# Mutating a nanobody against a BlaI/MecI/CopY family regulator

The target is a BlaI/MecI/CopY family transcriptional regulator from Eubacteriales.

Target sequence: MAEIQLGVIEARYADMIWAHEPVTSSELVKMTAVEFNWKRTTAHNVLRRLIDKGLFRNENGVVTAVISRDEFYSMQSRQYVEDTFDGSLPAFLAAFMQGGKITADEAEEIRRMIDRAEE

Starting nanobody, numbered sequentially: QVQLVESGGGLVQPGGSLRLSCAASGFTFSKQVMGWFRQDPGKEREFVAALLVGLGLPAYADSVKGRFTISRDNAKNTLYLQMNNPKPEDTAVYYCARSSGKGSLLRASSYDYWGQGTQVTVSS

The two are predicted to dock like this:
């Protein structure tokens, strides 16, 4: 069974790569040492896992994205709603809203997003 | 060199099913986004489904969701489209494509390699 979600550490590294690609693996080792306090071996191992998952490529030492951050999380969020809420976005939103109210600003922004999505 | 070869098209009846295959070569299959598109005569290619092959994470056009399933076999470097309960409006030439890694997965312009297509005809 394929693991479709990124762990916390994998997601942080993926965000760094998406922000800087194309980027060398050597540059990533330096960046992760500064930003995450990671050892070289950790940077290499997590990168290998992200590449094995098919999110990034390493070609001649240069790392590039297979899929954009926005497209990846769009696919993942749609699959989550399908798997957990039987494809019902209203059911997902109802569950989310049990954790608290949305603000007036959030409500207006969501309305604009819905209007764009219906076009 | 990249090659994508579709197969498995043909005539299918109401209540039937059909499985399309796309044999891929010339690249690392598990590290791609792959897609299925379809085209009616005189129209642009229409998105059907996409798969982030490594994770097996799919996306579907609303018109096929719940009826079609995209999948793969990494050992065979093969992408599949299982078409259940096809409708006459699913009649089209079906194309396998590989994403460039840029742009929307829903747009044909985001795909840089294409197969020659396989015809699917759904009898009325």
């Amino acid at each position: 069974m394929a693991e479709i979600q990124l762990g916390v550490i994998e997601a942080r590294y993926a965000d760094m790569i998406w922000a800087h690609e194309p980027v060398t693996s050597s540059e990533l080792v330096k960046m992760t040492a500064v930003e995450f306090n990671w050892k070289r071996t950790t940077a290499h191992n997590v990168l290998r896992r992200l590449i094995d998952k098919g999110l990034f490529r390493n070609e001649n030492g240069v790392v590039t994205a297979v899929i954009s951050r926005d497209e990846f999380y769009s696919m993942q969020s749609r699959q989550y709603v399908e798997d957990t809420f039987d494809g019902s976005l209203p059911a997902f939103l109802a569950a989310f809203m049990q954790g608290g109210k949305i603000t007036a600003d959030e409500a207006e922004e969501i309305r604009r997003m819905i209007d764009r999505a219906e076009e | 060199q990249v090659q994508l070869v579709e197969s498995g098209g043909g005539l299918v009846q109401p209540g039937g099913s059909l499985r399309l295959s796309c044999a891929a070569s010339g690249f690392t299959f598990s590290k791609q986004v792959m897609g299925w598109f379809r085209q009616d005569p005189g129209k642009e290619r229409e998105f059907v489904a996409a798969l982030l092959v490594g994770l097996g994470l799919p996306a579907y056009a609303d018109s096929v969701k719940g009826r079609f399933t995209i999948s793969r076999d990494n050992a065979k470097n093969t992408l599949y489209l299982q078409m259940n309960n096809p409708k006459p409006e699913d009649t089209a030439v079906y194309y396998c494509a590989r994403s460039s890694g840029k742009g929307s997965l829903l747009r044909a312009s985001s795909y840089d390699y294409w197969g020659q297509g396989t015809q699917v005809t759904v009898s009325s």

None of these binders was made or tested, so every structure and binding effect here is a prediction.

## L105E

The nanobody's L105, in CDR3, rested against the target's helical residues E71 and M75. With glutamate there, the mutant ranked far lower than the starting design. It had no reliable binding pose, perhaps because it brought a negative charge up to E71 and gave M75 a poor nonpolar partner.

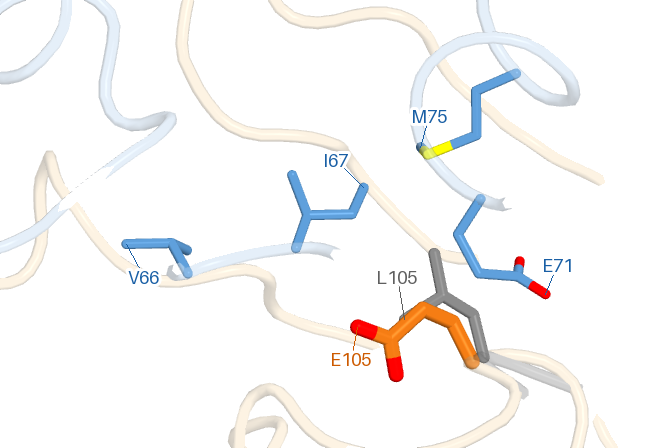
L105E overlaid on the earlier pose near target E71 and M75, with the old side chain gray, the new one orange and target residues blue. Dashes in these pictures mark polar contacts in a single prediction; some don't hold up in repeat predictions, and the text doesn't count them.

## L105V

Valine replaced the same leucine beside the target's E71 and M75. This mutant was predicted to bind more tightly and became the best design so far. The backbone of V105 hydrogen-bonded to E71, suggesting that a shorter, still nonpolar side chain let the loop settle against the helix.

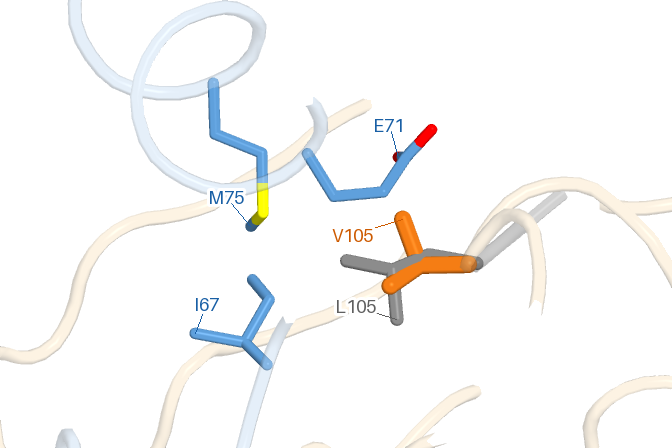
L105V with target I67, E71 and M75.

## L57I and S104T

In CDR2, L57 lay against the target's I4, F72, M75, Q76 and Q79, while S104 in CDR3 only grazed E71. Together, L57I and S104T were expected to reduce affinity. T104 gained a hydrogen bond to E71, but I57 lost F72 and Q79. That lost packing may have outweighed the bond, though neither mutation was tried alone.

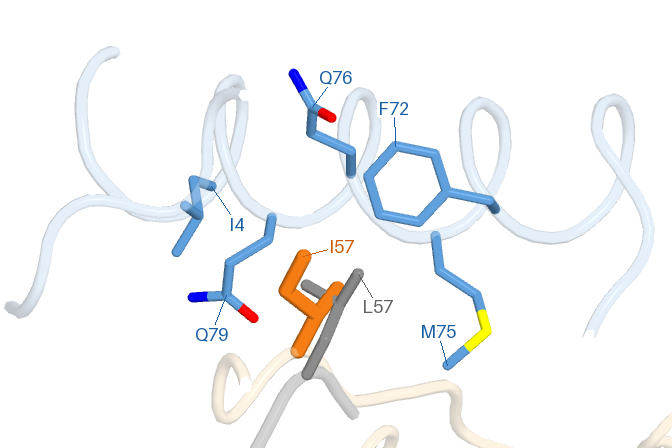
L57I with target I4, F72, M75, Q76 and Q79.

## G54R

The nanobody's G54, in CDR2, made only faint contact with the target's K53. Arginine here ranked lower than the best design so far. It hydrogen-bonded to the backbone of target D52 and lay against target K53 and G54, but the nanobody's K31 lost its contact with I51. Making room for arginine may have shifted the neighboring CDR1.

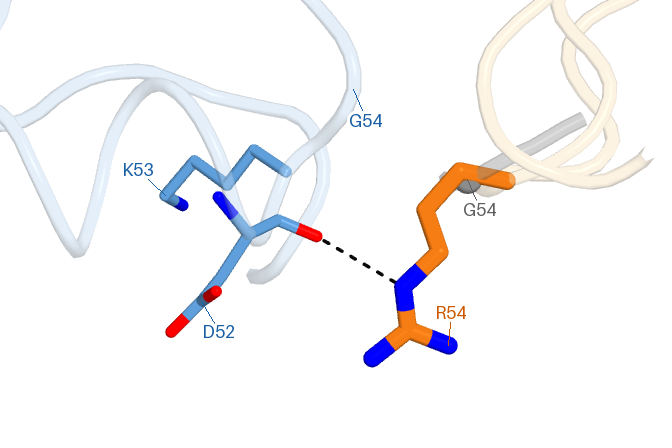
G54R with target D52, K53 and G54.

## L55M

CDR2's L55 sat against the target's K53 and F72. Methionine in its place was predicted to bind far more weakly, and no convincing pose emerged. A flexible, unbranched chain may have filled this site less firmly than leucine.

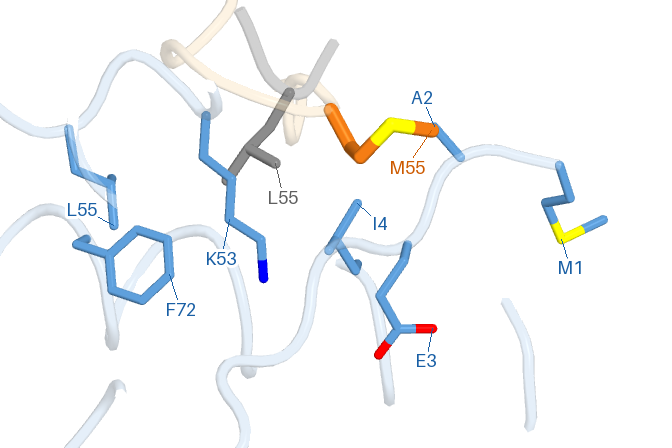
L55M overlaid on the earlier pose near target I4, K53 and F72.

## L55F, S104V and V105I

This mutant changed L55, next to the target's K53 and F72, along with S104, which brushed E71, and V105, whose backbone bonded to E71. It ranked far lower. Without a dependable pose, the loss could not be traced to any one of the three mutations.

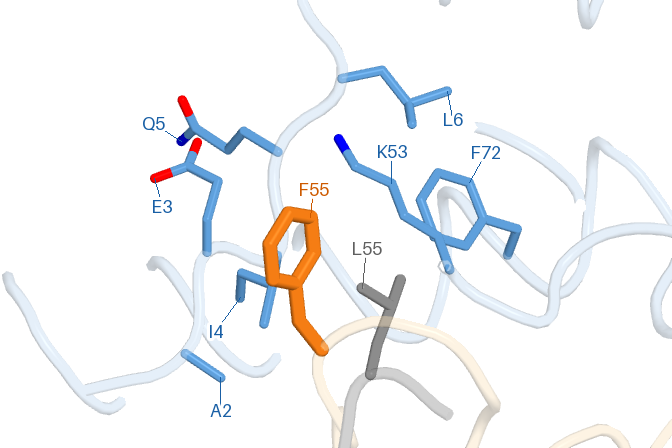
L55F overlaid on the earlier pose near target I4, K53 and F72.

## A59L

The small A59 in CDR2 touched the target's M75. Enlarging it to leucine was expected to reduce affinity sharply. L59 still met M75, and CDR3 gained contacts with E71, but the nanobody's K31 lost its backbone hydrogen bond to R57 and its L52 came away from I67. The extra bulk may have tilted the binder off that side of the site.

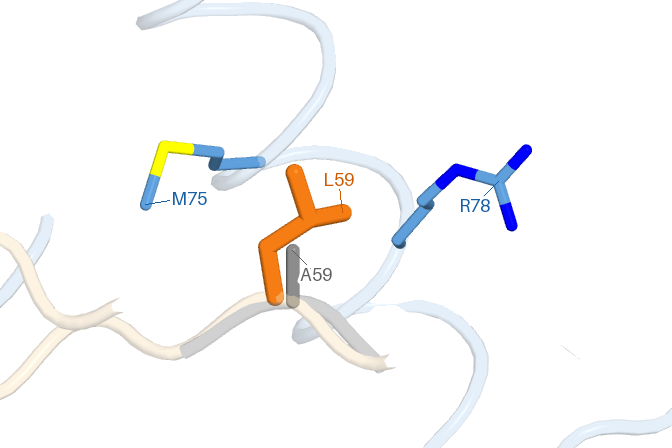
A59L with target M75 and R78.

## L52F, G54L and S104R

The nanobody's L52 nestled against the target's I67 and F72, while its G54 and S104 just reached K53 and E71, respectively. Enlarging all three gave a mutant predicted to bind far more weakly. It could not be placed reliably on the target. Crowding was a plausible cause, but the individual effects remained unknown.

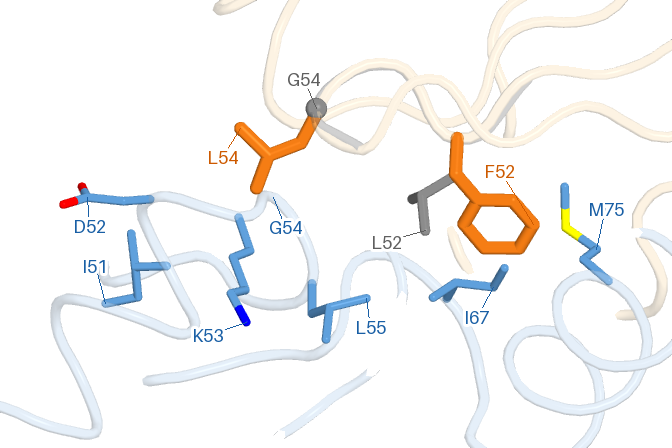
L52F and G54L overlaid on the earlier pose near target K53, G54 and I67.

## L55Y

Tyrosine was next to replace the nanobody's L55, beside the target's K53 and F72. The mutant ranked higher and became the best design so far, carrying V105 and Y55.

Y55 lay against target K53, L55 and F72. It hydrogen-bonded to Q76 and the backbone of I4, and its own backbone bonded to that of K53. A rigid ring with a polar tip probably suited this partly nonpolar, partly polar site in a way methionine could not. The earlier phenylalanine came with other mutations, so it did not isolate the hydroxyl's contribution.

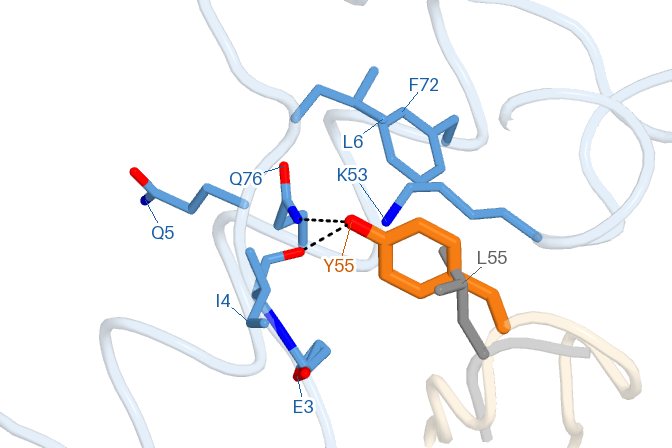
L55Y with target I4, K53, F72 and Q76.

## P58K

P58 in CDR2 leaned on the target's Q79. Swapping it for lysine was expected to reduce affinity. K58 made a backbone hydrogen bond to Q79, but the nanobody's Y55 lost its bond to Q76 and its K31 lost contact with I51. Proline's rigidity may have helped hold the loop in position.

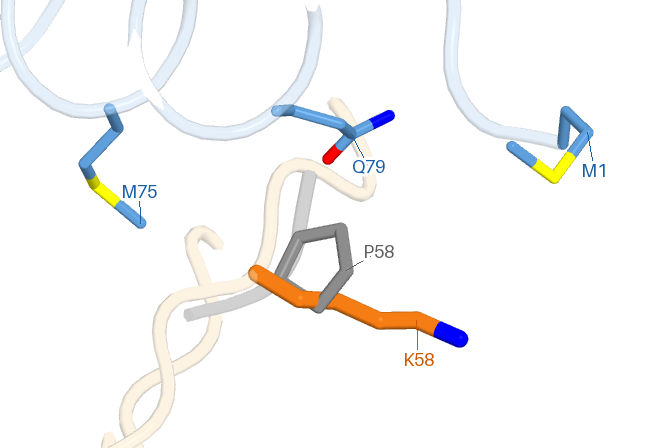
P58K with target M75 and Q79.

## L57F

The nanobody's L57, which spanned the target's F72, M75, Q76 and Q79, became phenylalanine. This mutant ranked far below the best design so far and had no credible pose. Alongside the earlier isoleucine mutant, it suggested that this helix face needed leucine's shape as well as its nonpolar character.

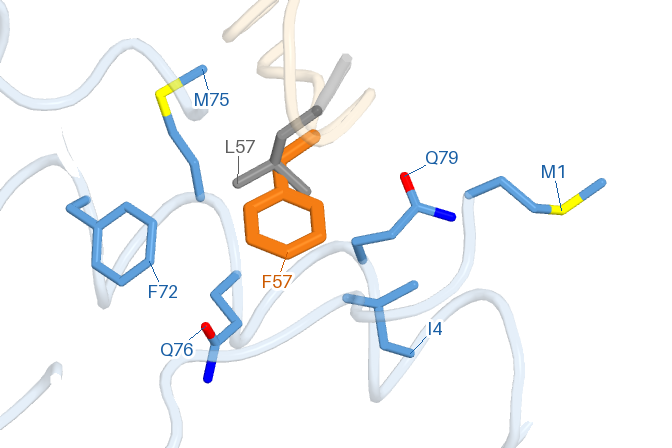
L57F with target F72, M75, Q76 and Q79.

## V33T, A59V and L106K

V33 in CDR1 contacted the target's I67, A59 now only skimmed M75, and L106 in CDR3 had no consistent target contact. The triple mutant was predicted to bind much more weakly. Its pose was unresolved. A hydroxyl beside I67 or added bulk at position 59 could have hurt, but the effects could not be separated.

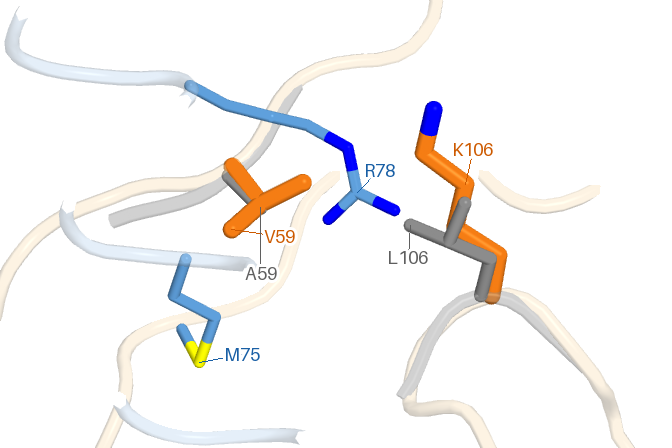
A59V and L106K overlaid on the earlier pose near target M75 and R78.

## G56D and L106R

Neither G56 in CDR2 nor L106 in CDR3 touched the target consistently. Changing them to aspartate and arginine was expected to enhance affinity, and both mutations joined the best design so far. D56 still had no regular partner, and R106 sat near the target's R78, a like charge that would normally repel it. The contacts did not explain the gain.

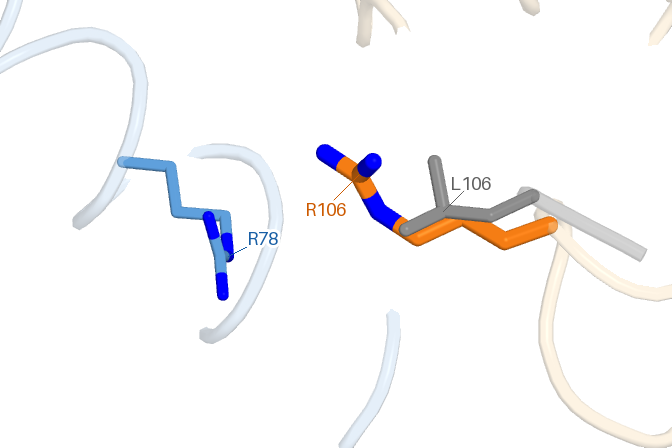
L106R with target R78.

## K31Q, Q32N and V33I

In CDR1, K31 lay against the target's I51 and R57, hydrogen-bonding to the I51 backbone and, through its own backbone, to R57. Q32 also bonded to R57, and V33 touched I67. Mutating all three produced a design that ranked higher and became the best so far.

Q31 and N32 kept the bonds to R57, and I33 reached V66 as well as I67. The I51 contacts disappeared, as did the nanobody's A59 contact with M75. Removing a positive charge beside R57 and covering more nonpolar surface could both have helped, though no mutation could be credited alone.

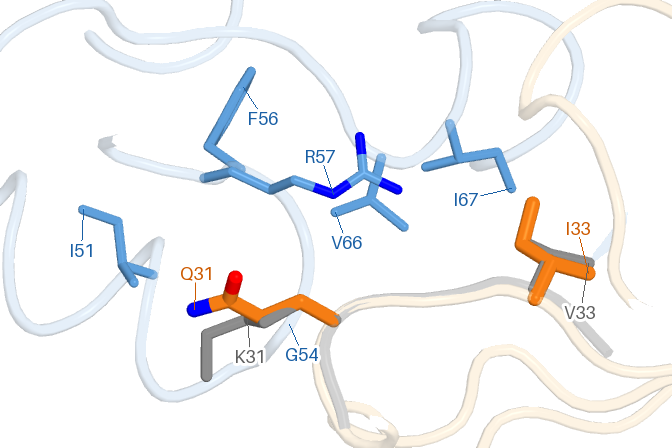
K31Q and V33I with target I51, R57, V66 and I67.

## G54V and G101N

The nanobody's G54 grazed the target's K53 and G54, and G101 in CDR3 lightly touched V66, I67 and S68. Replacing both glycines was expected to reduce affinity greatly. No trustworthy pose was found, possibly because one or both positions needed glycine's small size or backbone freedom.

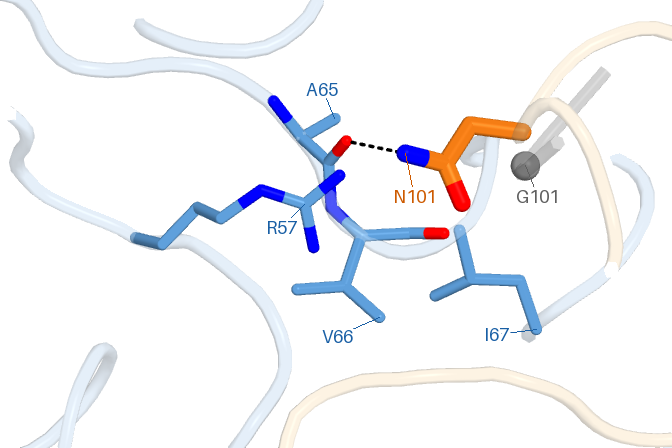
G101N overlaid on the earlier pose near target R57, V66 and I67.

## The final design

The best design overall carried K31Q, Q32N, V33I, L55Y, G56D, L105V and L106R. It ranked far higher than the starting nanobody, and its interface was predicted with confidence.

Final sequence: QVQLVESGGGLVQPGGSLRLSCAASGFTFSQNIMGWFRQDPGKEREFVAALLVGYDLPAYADSVKGRFTISRDNAKNTLYLQMNNPKPEDTAVYYCARSSGKGSVRRASSYDYWGQGTQVTVSS

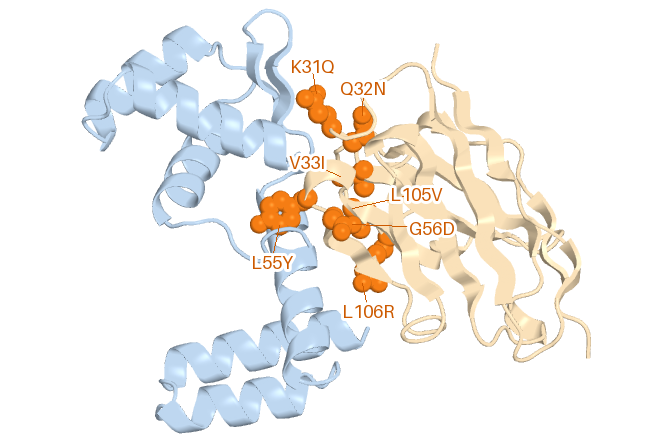
The final complex, with the target pale blue, the nanobody pale orange and side chains that differ from the start as orange spheres.

## What this target wants from a binder

The predictions favor close nonpolar packing on the target's I67, F72 and M75, bordered by hydrogen bonds. CDR2 supplied much of this, with leucines at binder positions 52 and 57 and proline at 58. At binder position 55, they favor tyrosine, which packed against F72 while bonding to Q76 and the target's backbone.

In CDR1, the favored combination was neutral, polar residues at 31 and 32 facing the target's R57, with isoleucine at 33 covering V66 and I67. In CDR3, it was a compact valine at 105, which in the final model bonded to E71 through its backbone and packed against E71 and M75. D56 and R106 were favored as a pair for unclear reasons, with R106 and the framework's K65 both near the like-charged target R78.

The predictions argue against a negative charge at binder position 105, methionine at 55, a differently shaped side chain at 57, losing the proline at 58, and added bulk at 54 or 59. A new hydrogen bond was not enough when it came with lost packing elsewhere.